Recognition of a 3'-5' exonuclease by a helical minibinder

The site on this Methanomicrobiales 3'-5' exonuclease is built largely from loops, and it mixes nonpolar side chains and exposed backbone with charges of both signs. A 63-residue binder must cover the nonpolar parts while offering partners to the polar groups it displaces from water. All structures here are computed, and every statement about binding is a prediction drawn from a modeled interface rather than a measurement.

Target sequence: MHLVFDTETTGLCRGRLVQIAWLLCDDDGQTVRRECFIVRPDGFAIPPDAVRIHGITTDRAIFSGIPLRAALEAFRQAAAESGTVVAHNLAFDSGVVAAECTRCGVANPLAGMPSFCTMEASVGVCGLRRPGGLKWPTLTELHRTLFGSVYSGAHDAGNDAAACARCFFELRRRGVI

Starting binder: MRRELLEKILDIIKIIKWGMRELRDYMKEVRGSDDDETRGMIGFMKYFIDEAIYELEELIAQL

Folding the sequences together gives this model.
Amino acid sequence: MHLVFDTETTGLCRGRLVQIAWLLCDDDGQTVRRECFIVRPDGFAIPPDAVRIHGITTDRAIFSGIPLRAALEAFRQAAAESGTVVAHNLAFDSGVVAAECTRCGVANPLAGMPSFCTMEASVGVCGLRRPGGLKWPTLTELHRTLFGSVYSGAHDAGNDAAACARCFFELRRRGVI
Amino acid sequence: MRRELLEKILDIIKIIKWGMRELRDYMKEVRGSDDDETRGMIGFMKYFIDEAIYELEELIAQL
Repeated sequence: MHLVFDTETTGLCRGRLVQIAWLLCDDDGQTVRRECFIVRPDGFAIPPDAVRIHGITTDRAIFSGIPLRAALEAFRQAAAESGTVVAHNLAFDSGVVAAECTRCGVANPLAGMPSFCTMEASVGVCGLRRPGGLKWPTLTELHRTLFGSVYSGAHDAGNDAAACARCFFELRRRGVI
Repeated sequence: MRRELLEKILDIIKIIKWGMRELRDYMKEVRGSDDDETRGMIGFMKYFIDEAIYELEELIAQL
């Protein structure tokens, strides 16, 4: 099983988890299970700058979110069913999860898991240039490269995780990975 | 519509400002540090800001 996930947060560094979504996929790319959780803030507000990106206000997260520990436990169970973990810019999202696990005093479920970053793996196939060489593609740019179109609802963890899964299995089909 | 384009431009400007504040605050906190983790985080935030600037330029070209 492959665990494909995405997060939304309060910031670019040391950001708190606001939303986490994942797909559990078999080797054929079929989604076996899909989850998307808003995480209730505990003693912090979601900055307006972060809300501009993902649309999740503090009020919405308080009323619709689940406790951080519950989200992390559900994620841990999905990771236990998986042999690999996948994200677009994996270092960022796995770092957010690791920090929240430390804050809660629970083990990081991704520790030691084989992993795959669609951002790093697709630099060549995207072939996008900036001064200084090839750039890391955004998920939207990768999706456009692979499928000829952008995907709907960027900056929602559920939509982003689903797009990431589509990109991951297409990269596998092409033999890039 | 032109109004939607202008709204997108204003939003991306706010995102750029936010990225610059995040980078500034991080650099103040890690003052003097030069390890791989610190360099990696600075590099990521610069990349985030640069990509937002490229998006802004593309939106402006549509005016």

The binder uses two helices. The first lies along target residues G11 to R14 and reaches D49, R52 and I53. The second shares target L12 and C13 and extends to F92, R130, K135 and W136. Each trial alters the template, meaning the best design so far.

1. The change is Y to W at position 26, and its predicted effect is reduced engagement relative to the template. Binder Y26, in the first helix, rests against target C13. The variant cannot be placed reliably, so its contacts are unknown, but the larger indole may fit this spot poorly. Y26 stays.

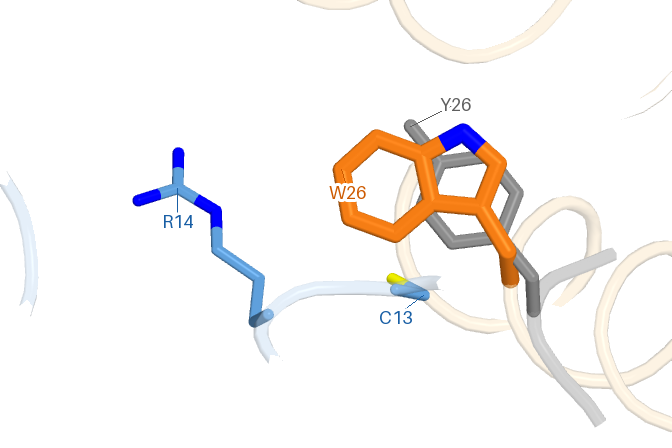
Y to W at binder position 26 beside target C13 and R14, with the old side chain in gray, the new one in orange and target residues in blue. Here and below, any dashes link polar atoms that lie close in one sampled model; the description keeps to bonds found in a majority of the models.

2. Given R to I at position 21 and Y to I at position 47, the model expects diminished binding. Binder R21 forms a salt bridge with target D49, while Y47, in the second helix, lies against target W136 and hydrogen-bonds to its backbone. Isoleucine offers neither a charge nor a side-chain hydrogen bond. No dependable complex emerges, and either loss could be responsible.

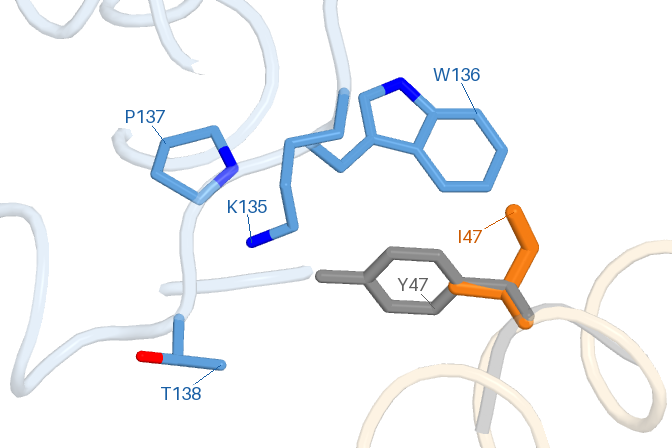
Y to I at binder position 47, laid onto the template's pose, with target K135, W136, P137 and T138.

3. With E to K at position 22, the binder is predicted to underperform the template. Binder E22 touches target L12 and hydrogen-bonds to its backbone. A carboxylate can accept a bond from a backbone NH, whereas the lysine amine only donates. That mismatch is a plausible cause, although the variant's position on the target is uncertain.

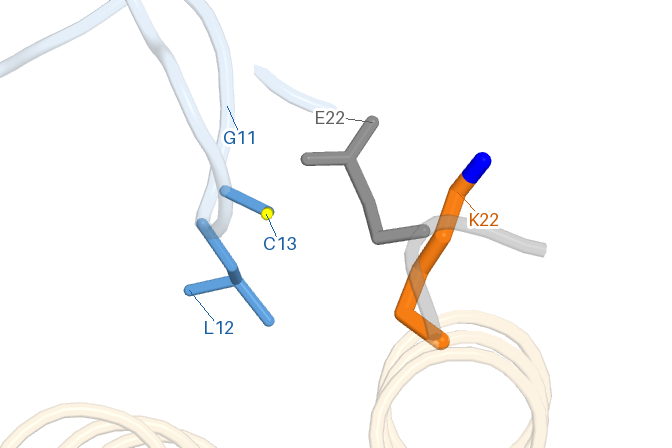
E to K at binder position 22, with target G11, L12 and C13.

4. With E to D at position 22 and Y to P at position 54, the binder is expected to bind less tightly. Aspartate keeps the charge but may be too short to reach the backbone of target L12. Proline removes the ring that lies against target R130 and tends to disrupt a helix. The model settles on no clear arrangement, and the two effects cannot be separated.

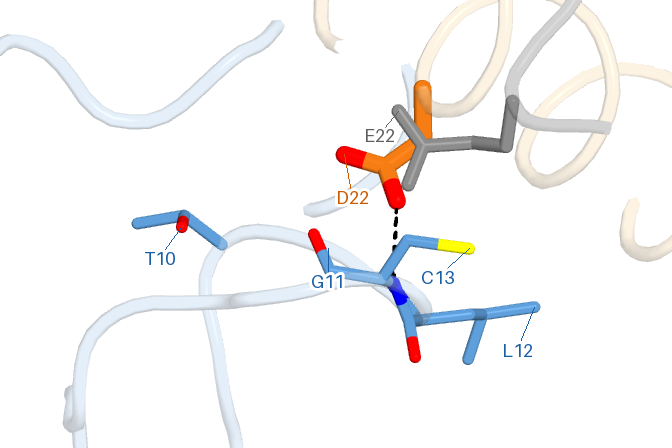
E to D at binder position 22, with target T10, G11, L12 and C13.

5. For E to F at position 51, predicted engagement is reduced. Binder E51, in the second helix, forms salt bridges with target R130 and K135, though it also lies near the like charge of target E141. Phenylalanine can pair with neither basic residue. The variant has no trustworthy placement, but the result suggests that the attraction outweighs the nearby repulsion.

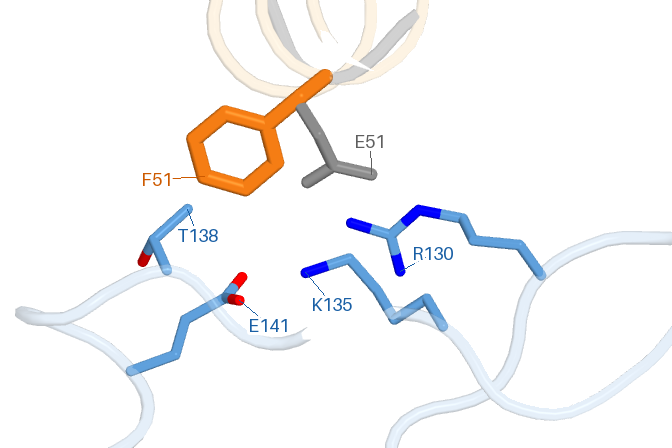
E to F at binder position 51, laid onto the template's pose, with target R130, K135, T138 and E141.

6. Given Y to F at position 26, the model expects essentially unaltered binding. Phenylalanine meets target C13 just as tyrosine does, so the hydroxyl seems dispensable. Together with the tryptophan result, this points to a preference for a single six-membered ring. The template keeps Y26.

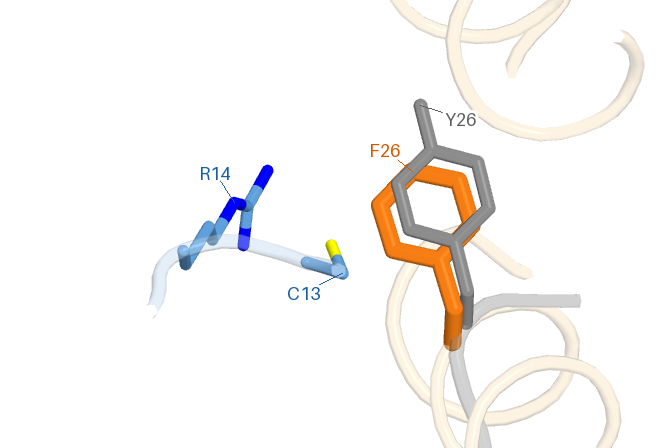
Y to F at binder position 26, with target C13 and R14.

7. With E to P at position 22, the binder is predicted to fall short of the template. Proline has no carboxylate for the backbone of target L12, and it lacks the amide hydrogen needed in the middle of a helix. Either defect could explain the result, since the modeled complex is too uncertain to inspect.

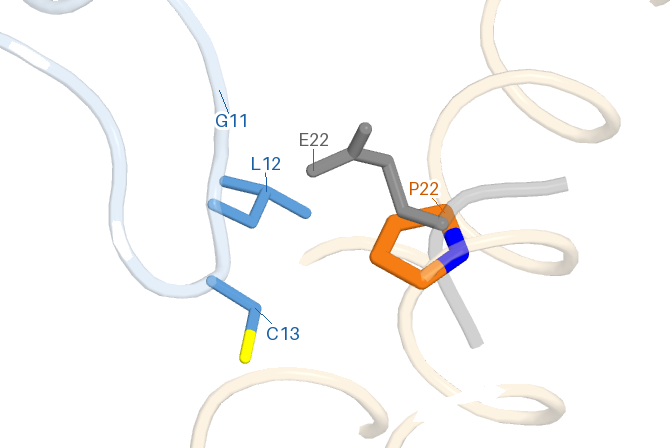
E to P at binder position 22, with target G11, L12 and C13.

8. With M to I at position 41, F to P at position 44 and E to R at position 51, the binder is expected to bind less tightly. In the template, M41 touches target C13, F44 lies against target L12 and F92, and E51 pairs with target R130 and K135. The changes bring a branched side chain, a helix breaker and a reversed charge into the second helix. No reliable pose results, and no one change can be singled out.

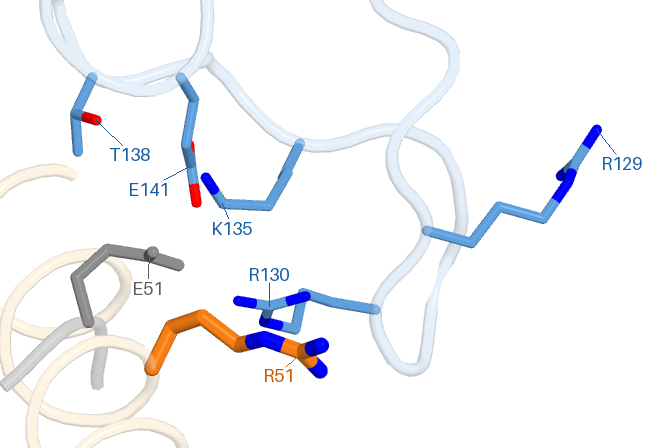
E to R at binder position 51, laid onto the template's pose, with target R129, R130, K135, T138 and E141.

9. For K to Y at position 14 and W to V at position 18, predicted engagement is reduced. Binder K14 lies against target R52 despite their like charges, and W18 spreads across target G11, L12, D49 and I53. Valine is too small to cover that surface, which may outweigh any relief of repulsion at position 14. This remains conjecture, as the changes come together and the variant's placement is unresolved.

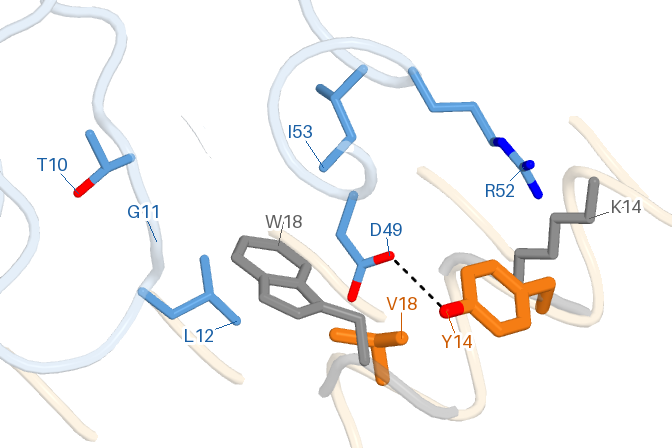
W to V at binder position 18 and K to Y at position 14, with target T10, G11, L12, D49, R52 and I53.

10. Given G to R at position 40 and D to E at position 50, the model expects improved binding. Binder G40 has no steady contact, whereas R40 reaches target A91. Position 50 makes no lasting contact in either form, and binder I15 newly touches target R52. Both new residues favor a helix more than the old ones, so the gain may reflect a firmer second helix as well as added contact. The pair enters the template.

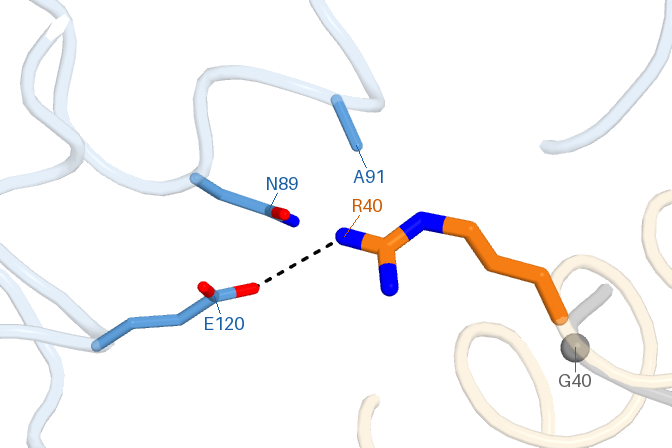
G to R at binder position 40, with target N89, A91 and E120.

11. With F to A at position 48, the binder is predicted to fall far below the template. Binder F48 lies against target L12 and I53, both aliphatic partners well suited to a nonpolar ring. Alanine leaves only a methyl group, and the model can no longer place the binder with confidence. This isolated change suggests that the ring is a central hydrophobic anchor.

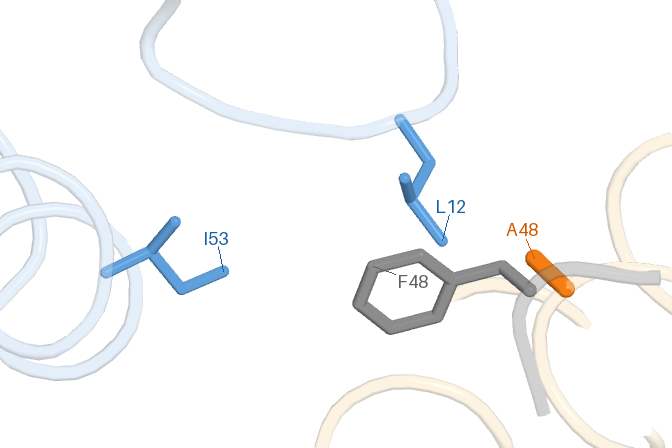
F to A at binder position 48, with target L12 and I53.

12. With K to E at position 14 and Y to E at position 26, the binder is expected to bind less tightly. Binder E14 still touches target R52 but trades repulsion from it for repulsion from target D49. Binder E26 keeps contact with target C13 and adds a salt bridge to target R14. Elsewhere, binder W18 gains target A50, E22 bonds to the backbone of target C13, and I15 loses target R52. The new contacts evidently do not compensate, perhaps for the lost ring or the new repulsion, and both changes are dropped.

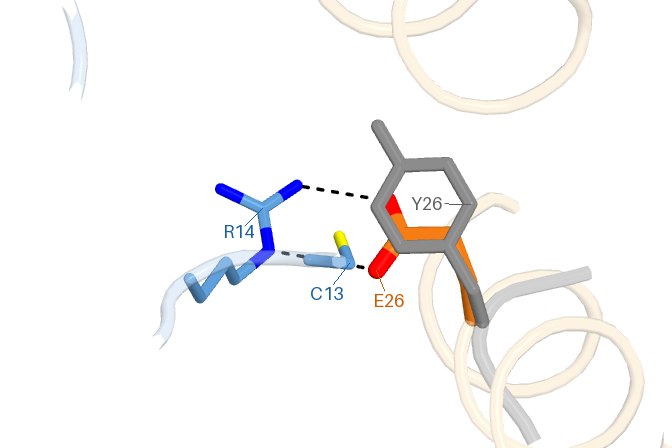
Y to E at binder position 26, with target C13 and R14.

13. For Y to W at position 47, predicted engagement is improved. Binder W47 preserves both the contact with target W136 and the hydrogen bond to its backbone, and it also reaches target T138. Like the tyrosine hydroxyl, the indole NH can donate a hydrogen bond, so the likely benefit is broader coverage without loss of the polar link. W47 is carried forward.

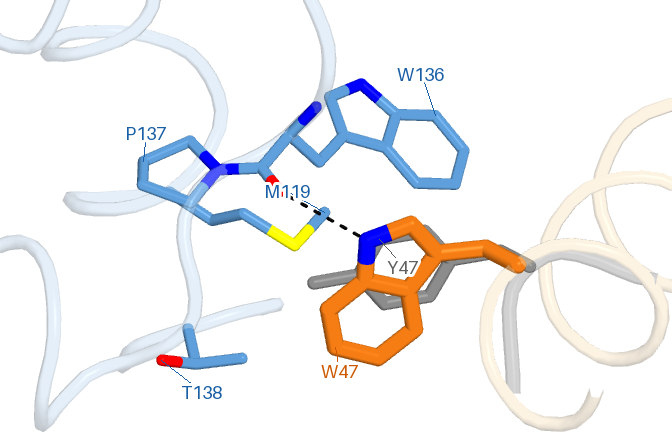
Y to W at binder position 47, with target M119, W136, P137 and T138.

14. Given D to E at position 25, K to I at position 46 and Y to E at position 54, the model expects improved binding. Positions 25 and 46 have no steady target contact before or after. Binder E54 replaces a ring contact with a salt bridge to target R130, though it lies near target E141. Binder E50 now also touches and pairs with R130, while E51 loses its close packing against target K135 but keeps the salt bridge. An acidic cluster around R130 plausibly explains the gain, but no change is tested alone. All three join the template.

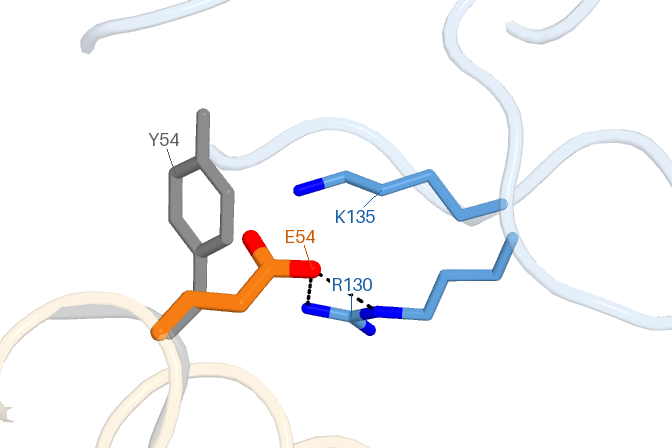
Y to E at binder position 54, with target R130 and K135.

15. With E to N at position 22, E to Q at position 29 and F to L at position 44, the binder is predicted to underperform the template by a wide margin. The shorter N22 only grazes target G11, L12 and C13 and loses the backbone hydrogen bond. Binder Q29 has a neutral hydrogen bond to target R14 in place of a salt bridge. Binder L44 keeps target F92 but loses L12. Each change thins the contact with the same loop, and their shares of the loss are unknown.

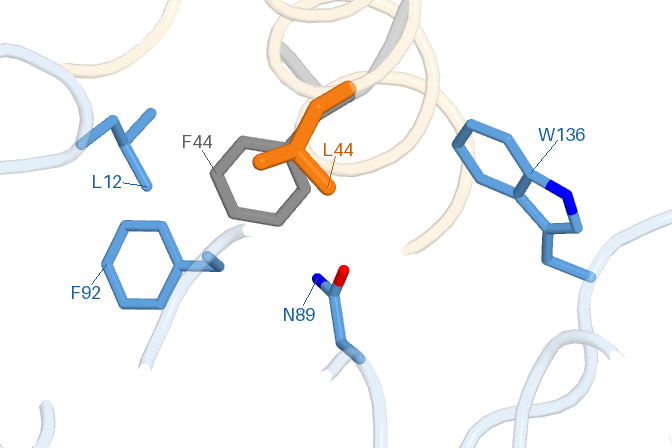
F to L at binder position 44, with target L12, N89, F92 and W136.

16. With E to K at position 51, the binder is expected to bind far less tightly. Binder K51 still touches target T138, but the salt bridges to target R130 and K135 disappear. Binder E50 also loses its packing against R130, while I15 regains target R52. Removing the repulsion from target E141 does not make up the difference. As with phenylalanine and arginine here, the likely problem is the missing negative charge.

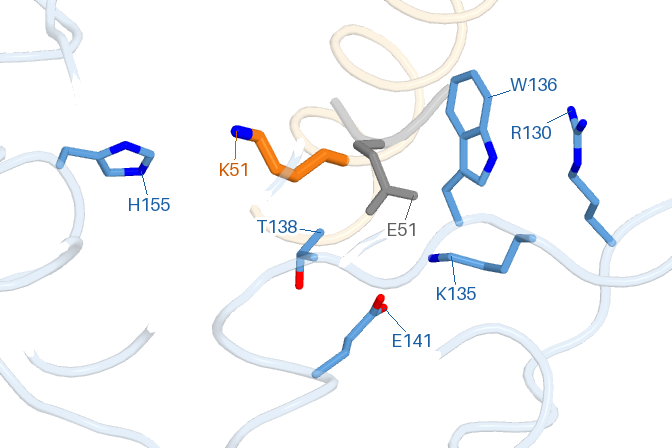
E to K at binder position 51, with target R130, K135, W136, T138, E141 and H155.

The best design overall comes from trial 14. It carries E25, R40, I46, W47, E50 and E54, has a confidently modeled interface, and is predicted to bind far better than the starting binder.

Final binder: MRRELLEKILDIIKIIKWGMRELREYMKEVRGSDDDETRRMIGFMIWFIEEAIEELEELIAQL

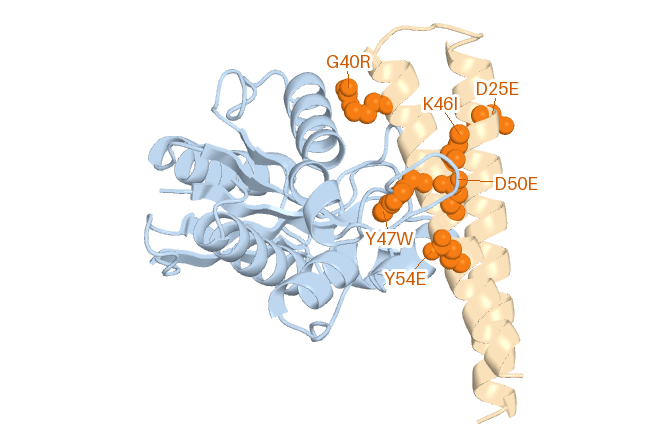
The whole final complex, with the target in pale blue, the binder in pale orange and side chains that differ from the start as orange spheres.

For this target, the predictions favor a nonpolar center around target L12, C13, I53 and F92, covered by binder W18, M41, F44, M45 and especially F48. Position 26 suits tyrosine or phenylalanine. Position 47 suits a broad ring that can hydrogen-bond to the backbone of target W136, with tryptophan preferred. Position 22 suits glutamate, which reaches the backbone of target L12.

Around this center, the predictions favor complementary charges. The clearest case is binder E51 facing target R130 and K135, supported by E50 and E54. Binder R21 pairs with target D49, E29 pairs with target R14, and R40 extends the interface to target A91, although these roles rest on combined changes. The modeled results argue against shrinking the aromatic anchors, putting tryptophan at position 26, replacing the glutamates at 22 or 51, and placing proline in either helix.